Side-chain changes in a minibinder against a Mesorhizobium YegJ family protein

The starting design is a 66-residue, four-helix minibinder that sits with its last helix against a YegJ family protein from Mesorhizobium. Every structure here is predicted, and every effect comes from a computed assessment of the interface, with nothing measured.

Target sequence: MTAATAQALARLDEFLALSEAPPPGTDRFKLKVKVRDGNVTEHFWVIPFRRTETGFVGILANEPEEVHNVVLGQNIEFTRDDVSDWGYTRDGRQVGSFTVCVMFKRISKEEADTMRDKYGFDC

Starting design: MSIRKQAREVFKEYGVDFSEAEKVYKEKGMNIQDFMLYLKKWLKKNSDDKEMYKKISALYLLAFKS

A model of the two together, with the target as the first chain:
């Protein structure tokens, strides 16, 4: 489990409560979900989603790159154990999305600052 | 269309051969995040086209499922 995922999971209950009673100026509540296909695991944003009696259900919002057992737009069921990140937008800024923030550490500070500004990231 | 295929279309748009990059991707078993970083670094070294670089950089962000 990565440090970014650990960060997300530590605050997952806070996120879920917000998603069920959104404050003004918030939207686009999403969960990042692990999908396995044989020995390959790929992560996907799921938005929208809702809680079910045994977990969650929602719409897969990314085109698969590695797995072949799901498609963009598919309604998927998953559990808390499948969750690897969360995110939402507050007044045009990204909150959460800790696994996306890893990307900025792999490029120059100058380029990362440009992308943060363009895409509304504070991490 | 997958991010890898979108990257191929960008290379085609700018007249840059993609075949060696695709060979590297397949032979090294790279995940898409590492592949897109490889493409960004390759372009920085081998191309002065800033618009192409910006397009590939947007796909790099997308590879993190942003």
């Amino acid at each position: 489990m990565t440090a970014a995922t650990a960060q997300a999971l530590a605050r997952l209950d806070e996120f879920l409560a917000l998603s069920e009673a959104p404050p003004p100026g918030t939207d686009r509540f999403k969960l990042k979900v692990k999908v396995r296909d044989g020995n390959v695991t790929e992560h996907f944003w799921v938005i929208p989603f809702r809680r079910t009696e045994t977990g969650f259900v929602g719409i897969l919002a990314n085109e698969p790159e590695e797995v072949h057992n799901v498609v963009l737009g598919q309604n998927i069921e998953f559990t808390r154990d499948d969750v690897s990140d969360w995110g939402y937008t507050r007044d045009g800024r990204q909150v959460g999305s800790f696994t996306v923030c890893v990307m900025f550490k792999r490029i120059s500070k100058e380029e990362a600052d440009t992308m943060r500004d363009k895409y509304g990231f504070d991490c | 269309m997958s991010i890898r295929k979108q990257a191929r279309e960008v290379f085609k748009e700018y007249g840059v051969d993609f075949s060696e990059a695709e060979k590297v991707y397949k032979e090294k078993g790279m995940n898409i995040q590492d592949f897109m970083l490889y493409l960004k670094k390759w372009l920085k070294k081998n191309s002065d086209d800033k618009e192409m670089y910006k397009k590939i950089s947007a796909l790099y962000l997308l590879a993190f499922k942003s």

Binder Tyr60, Leu61 and Phe64 cover a hydrophobic patch around target Met103, while Lys65 and Ser66 reach the neighboring strands. From helix 3, Asp34 and Lys40 form salt bridges with target Arg106 and Glu111, respectively. Binder Ile3, Tyr25 and Ile32 meet an acidic target loop containing Glu65 and Glu66. Each design below is made from the reference, meaning the best design so far, and compared with it.

1. K65M replaces a helix 4 lysine that pairs with target Glu42 and contacts His43, Trp45 and Asn62. The modelled interface is plausibly as stable as before, so the reference stays. The binder shifts, and methionine keeps the backbone hydrogen bond to target Trp45 while settling against Met115 and Tyr119. Hydrophobic contact may offset the lost polar bonds.

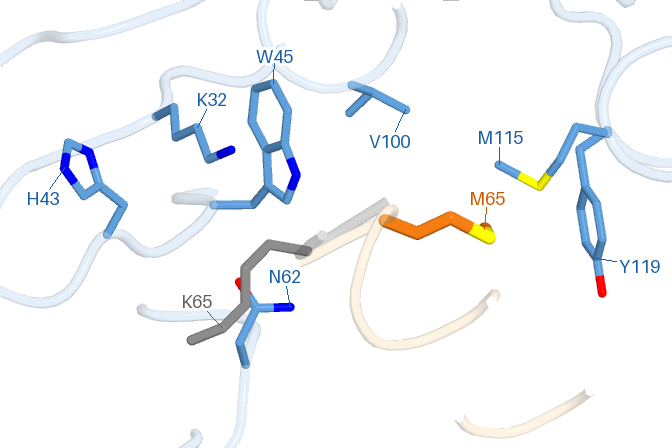
K65M near target Trp45, Asn62, Met115 and Tyr119, with the old side chain gray, the new one orange and target residues blue. In every panel, a dashed line is a polar contact in that particular model; the text counts only contacts that most of the models share.

2. S2K and K65I change an N-terminal serine that grazes target Glu63 and Glu65, plus the lysine paired with Glu42. Predicted engagement of the target wanes. The binder cannot be placed reliably, so contacts offer no explanation.

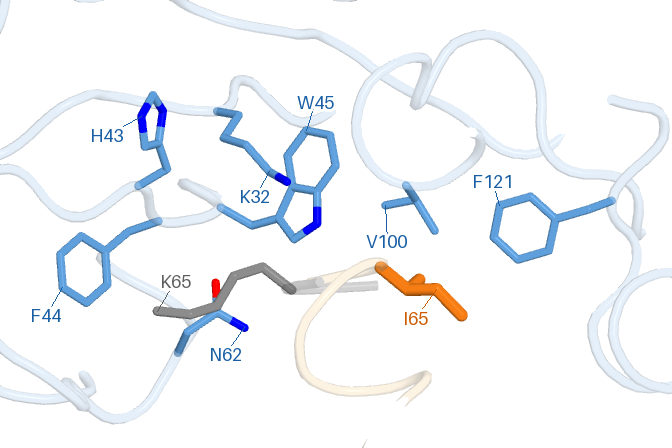
K65I overlaid on the earlier design's pose, near target His43, Trp45 and Asn62.

3. S66R changes the last residue, which rests on target Val100 and bonds through its backbone to Lys30. The predicted effect on binding is favorable, and this becomes the reference. In a shifted pose, arginine forms salt bridges with target Glu42 and Glu65, hydrogen bonds to the His43 and Glu63 backbones, and contacts Lys32 and Asn62. Its long, positive side chain probably suits this acidic site. Binder Lys65 now lies against target Tyr119 and Phe121.

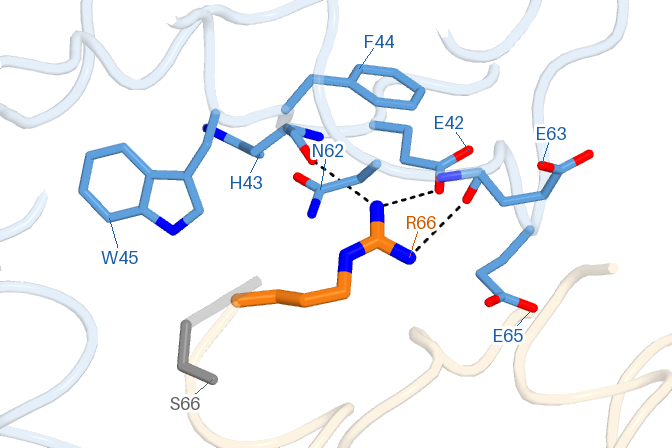
S66R with target Glu42, His43, Asn62, Glu63 and Glu65.

4. R4K and K40T change a helix 1 arginine hydrogen bonded to target Glu65 and the lysine paired with Glu111. Together they weaken predicted affinity. Neither new residue holds a steady contact, and binder Leu61 loses some packing. Threonine is short and uncharged and cannot replace the salt bridge, though either change could be responsible.

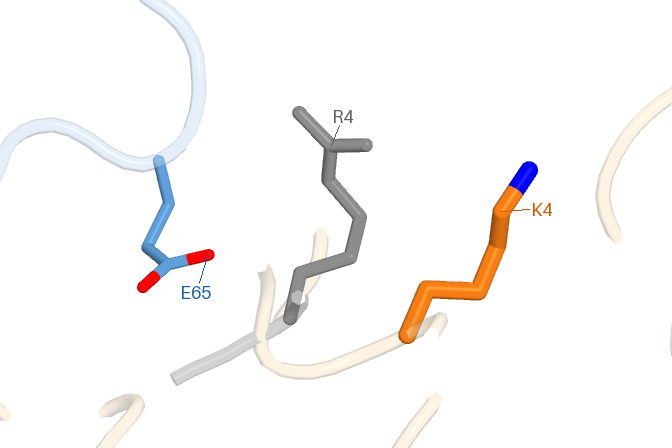
R4K beside target Glu65.

5. D34P and F64W replace the aspartate paired with target Arg106 and the phenylalanine nestled among Val100, Met103, Phe104, Ile107 and Met115. Next to the reference, this design is predicted to bind far worse. No dependable pose emerges. Proline may disturb helix 3, but this pair alone cannot separate that from tryptophan's bulk.

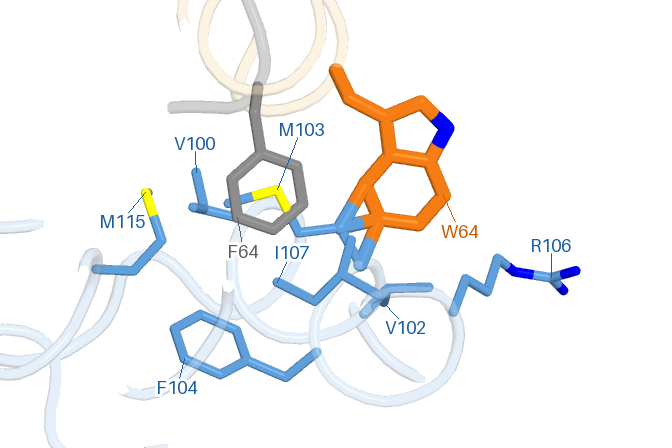
F64W among target Val100, Met103, Phe104, Ile107 and Met115.

6. S2K and R4L change two residues that hydrogen bond to target Glu65, with the serine also touching Glu63. The modelled interface is plausibly less stable. Lysine keeps contact with both glutamates, but leucine only brushes Glu65, and the binder shifts, losing some helix 4 packing. The missing bonds from position 4 may contribute.

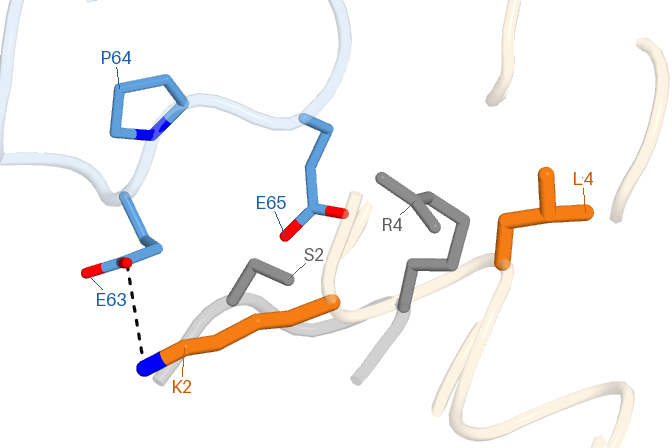
S2K and R4L beside target Glu63, Pro64 and Glu65.

7. L37F enlarges a helix 3 leucine that only skims target Arg106. Predicted engagement persists about unchanged, and the change is not kept. Phenylalanine finds no lasting partner, suggesting that this position contributes little.

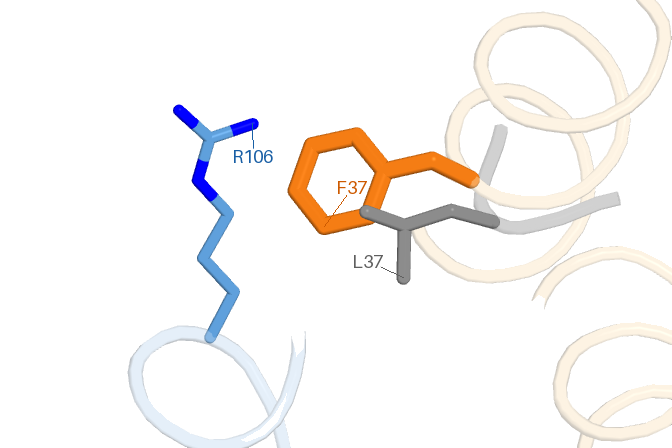
L37F near target Arg106.

8. Y25K and R66D replace a helix 2 tyrosine bonded to the backbone of target Glu65 and the arginine between Glu42 and Glu65. The computed effect on binding is strongly unfavorable. The pose is uncertain, but an aspartate facing those glutamates would probably be repelled, and losing the tyrosine may add to the cost.

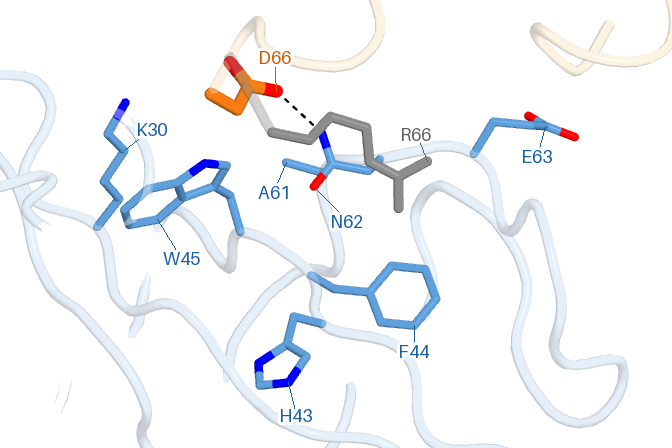
R66D near target His43, Trp45, Asn62 and Glu63.

9. R4P replaces the arginine that holds target Glu65, partly through its own backbone. The change greatly weakens predicted affinity. There is no reliable pose to inspect, but proline lacks a backbone NH, so it may remove a hydrogen bond or distort the start of helix 1.

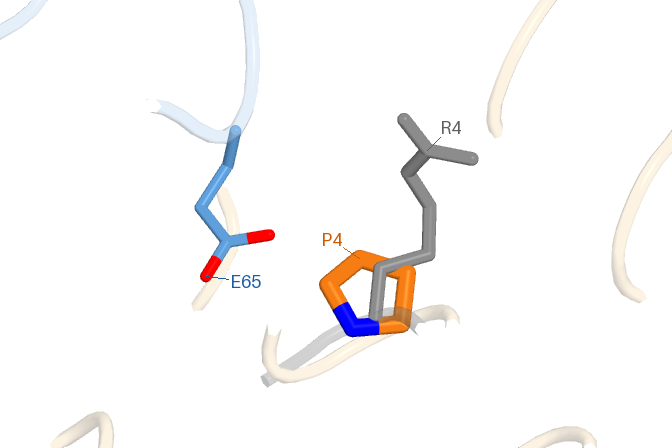
R4P beside target Glu65.

10. I32R and K65N change a helix 3 isoleucine resting on target Glu65 and the lysine lying against Tyr119 and Phe121. This design is expected to bind far worse than the reference. Its placement is unresolved. Both changes give up nonpolar surface, which could matter at either site.

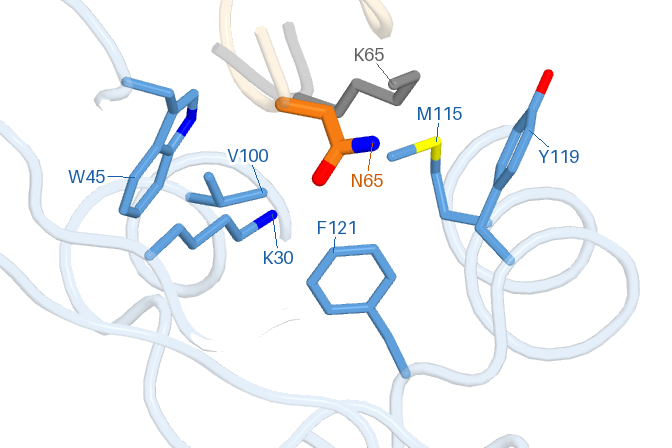
K65N with target Trp45, Met115, Tyr119 and Phe121.

11. M1R and Y60R replace the first residue, which scarcely reaches target Glu63, and a helix 4 tyrosine covering Ile107 and Glu111. The predicted interface is plausibly less stable. Binder Arg1 touches target Glu63 and Leu72, while Arg60 pairs with target Glu111 and bonds to the Arg106 backbone. These gains may not repay the lost tyrosine packing, and binder Phe64 also parts from target Phe104.

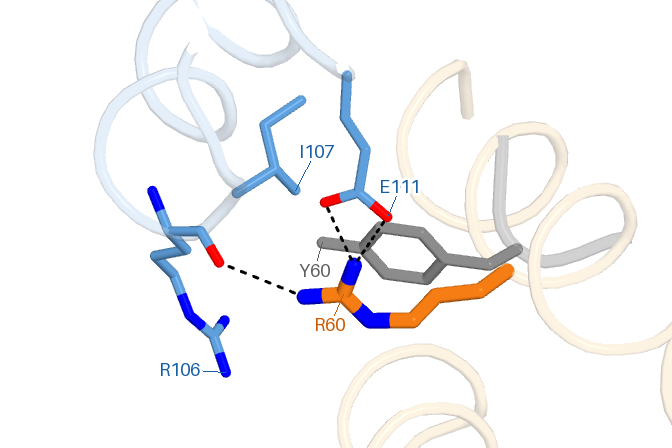
Y60R with target Arg106, Ile107 and Glu111.

12. F18L and R66Q change a helix 2 phenylalanine with no regular target contact and the arginine in the acidic site. Modelled engagement wanes. The pose shifts, with glutamine moving to target Val100, Met115, Tyr119 and Phe121 and binder Lys65 returning to target Glu42. Losing the arginine arrangement may be the cost, although F18L could affect the binder's own fold.

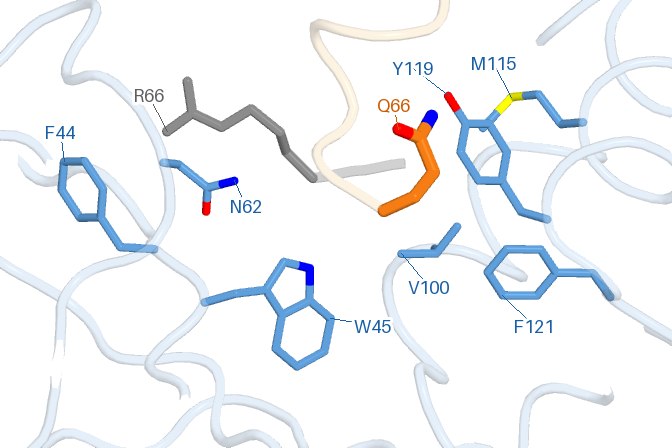
R66Q with target Asn62, Val100, Met115, Tyr119 and Phe121.

13. F64W and K65M change the phenylalanine on the target's Met103 patch and the lysine against its Tyr119 and Phe121. The predicted effect on binding is favorable, and both join S66R in the reference. Tryptophan contacts target Val102 and Met103, and methionine adds Met115 to the lysine's partners. With Arg66 serving target Glu42, a nonpolar residue may fit position 65 better, though neither change is isolated here. The result also points toward proline as the trouble in design 5.

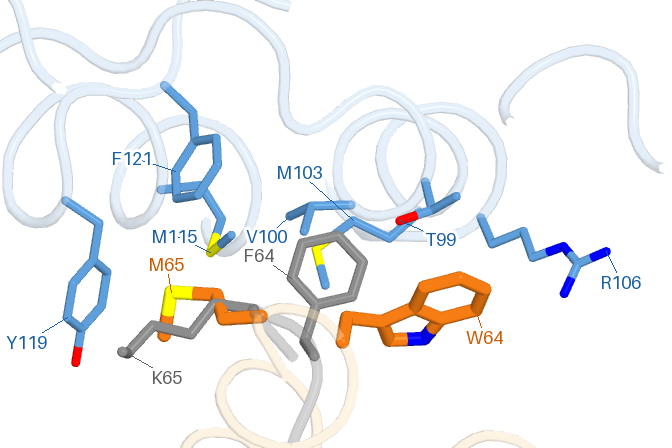
F64W and K65M with target Met103, Met115, Tyr119 and Phe121.

14. W64I and M65L replace the tryptophan on target Val102 and Met103 and the methionine on Met115, Tyr119 and Phe121. The pair improves predicted affinity and is carried forward. Isoleucine reaches target Met103, Ile107 and Met115, and leucine keeps methionine's partners. Two salt bridges lost in design 13 return, from binder Asp34 to target Arg106 and from binder Arg66 to target Glu65. The more compact pair may seat the helix better.

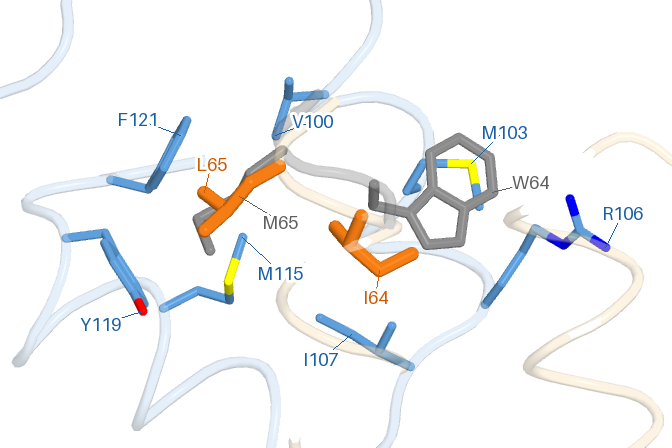
W64I and M65L with target Met103, Ile107, Met115, Tyr119 and Phe121.

15. L65M and R66Q change the leucine on target Met115, Tyr119 and Phe121 and the arginine bridging Glu42 and Glu65. This design is predicted to bind about as well as the reference, which stays. Methionine keeps the packing, glutamine hydrogen bonds to target Asn62, and binder Ser57 gains a bond to target Glu111. These bonds may compensate for the missing salt bridges.

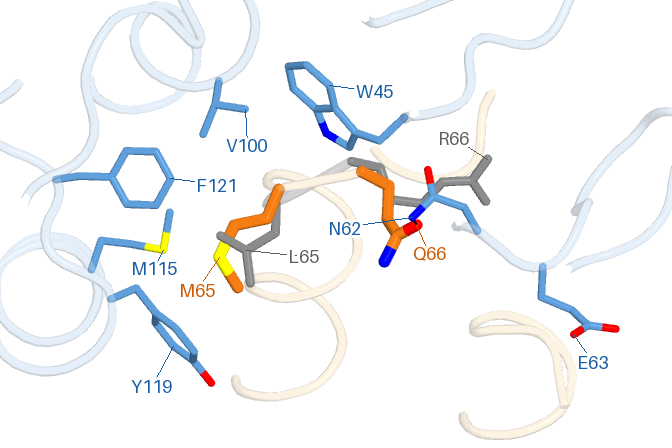
L65M and R66Q with target Trp45, Asn62, Met115 and Tyr119.

16. L37V and R66K change the leucine at the edge of target Arg106 and the arginine held by Glu42 and Glu65. The modelled interface is plausibly as stable as before, and neither change is kept. Valine makes no consistent contact. Lysine retains the salt bridge to target Glu42 and the bond to His43, apparently covering much of arginine's role.

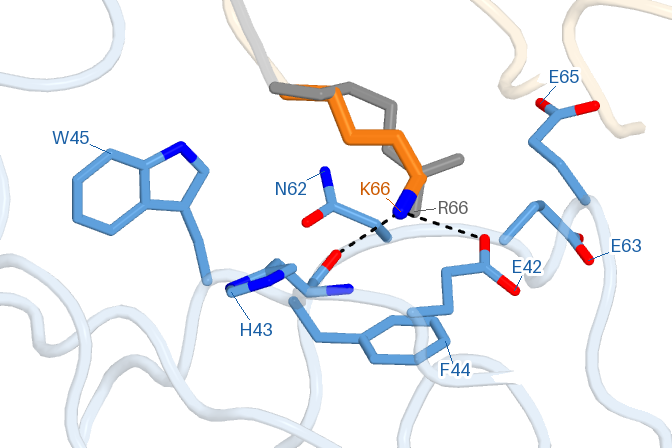
R66K with target Glu42, His43, Asn62 and Glu65.

17. I32H and L65V replace the isoleucine on target Glu65 and the leucine on Met115, Tyr119 and Phe121. Predicted engagement wanes. Histidine adds hydrogen bonds to target Glu66 and valine keeps leucine's partners, although binder Ile64 loses target Ile107. The contacts do not clearly explain the decline, but the shorter, beta-branched valine might fit less snugly.

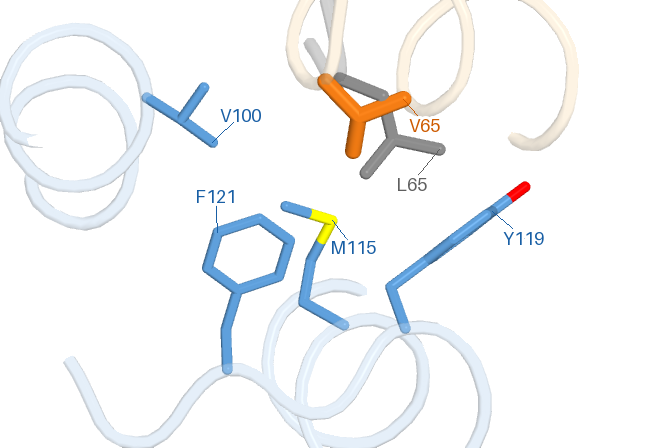
L65V with target Val100, Met115, Tyr119 and Phe121.

18. R4T and K40R change the arginine bonded to target Glu65 and the lysine paired with Glu111. The computed effect on binding is favorable, and both enter the reference. Threonine bonds to target Glu65 through both backbone and side chain, Arg40 keeps the salt bridge, and binder Leu61 gains target Ile107. A small hydroxyl near the helix start may suit the glutamate, or arginine's reach at position 40 may help.

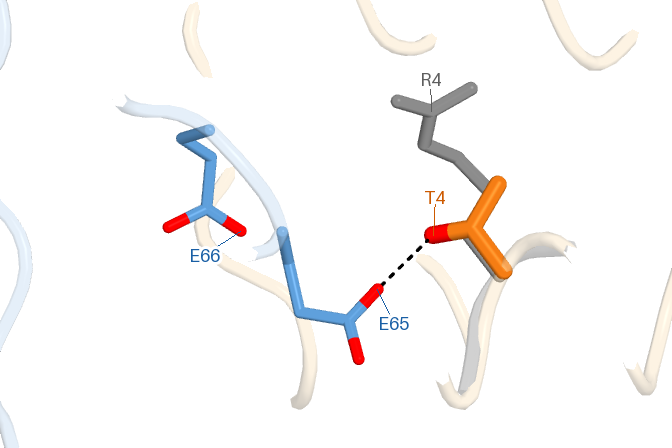
R4T beside target Glu65 and Glu66.

19. I64M and R66Q replace the isoleucine now touching target Met103, Phe104, Ile107 and Met115 and the arginine paired with Glu42 and Glu65. The pair weakens predicted affinity. Methionine keeps the same partners, while glutamine retains only target Lys32 and Asn62. The lost salt bridges are a plausible cause, since the hydrogen bond to Asn62 seen in design 15 is absent, but methionine's flexibility could also count.

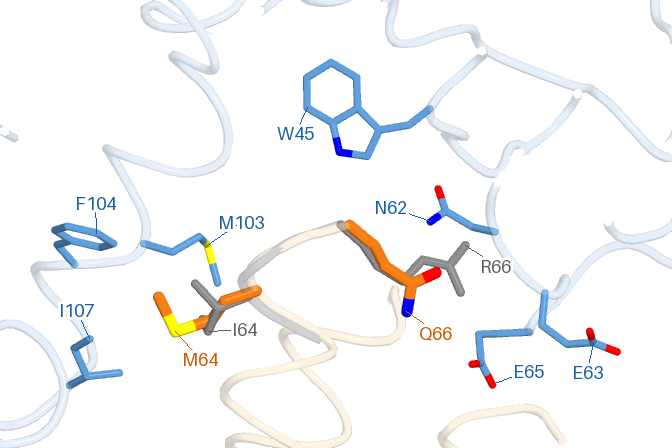
I64M and R66Q with target Asn62, Glu65, Met103, Phe104 and Ile107.

The best overall is design 18, which differs from the start by R4T, K40R, F64I, K65L and S66R. It is predicted to bind far better than the start, with a confidently modelled interface.

Final design: MSITKQAREVFKEYGVDFSEAEKVYKEKGMNIQDFMLYLRKWLKKNSDDKEMYKKISALYLLAILR

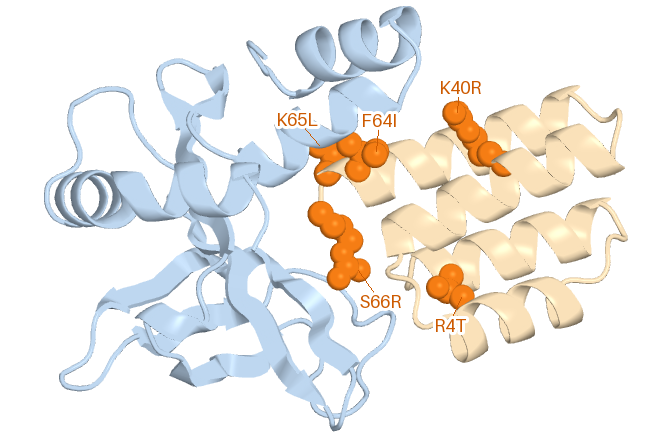
The whole final complex, with the target pale blue, the binder pale orange and side chains that differ from the start as orange spheres.

The predictions favor a binder whose C-terminal end supplies hydrophobic packing followed by a positive charge. Binder Tyr60, Leu61 and Ile64 cover the target patch around Met103, Ile107 and Met115. Leucine or methionine at position 65 sits against target Met115, Tyr119 and Phe121, with its backbone bonded to Trp45. Arginine or lysine at position 66 reaches target Glu42, whereas glutamine holds level in only one of its pairings.

Around that core, the favored design has threonine at position 4 bonding to target Glu65, binder Tyr25 and Ile32 against the same acidic loop, and a long positive side chain at position 40 for target Glu111. Position 37 seems to matter little. The predictions argue most directly against proline at position 4. From paired changes, they also suggest avoiding proline at 34, aspartate at 66, arginine at 32 or 60, and asparagine or beta-branched residues at 65.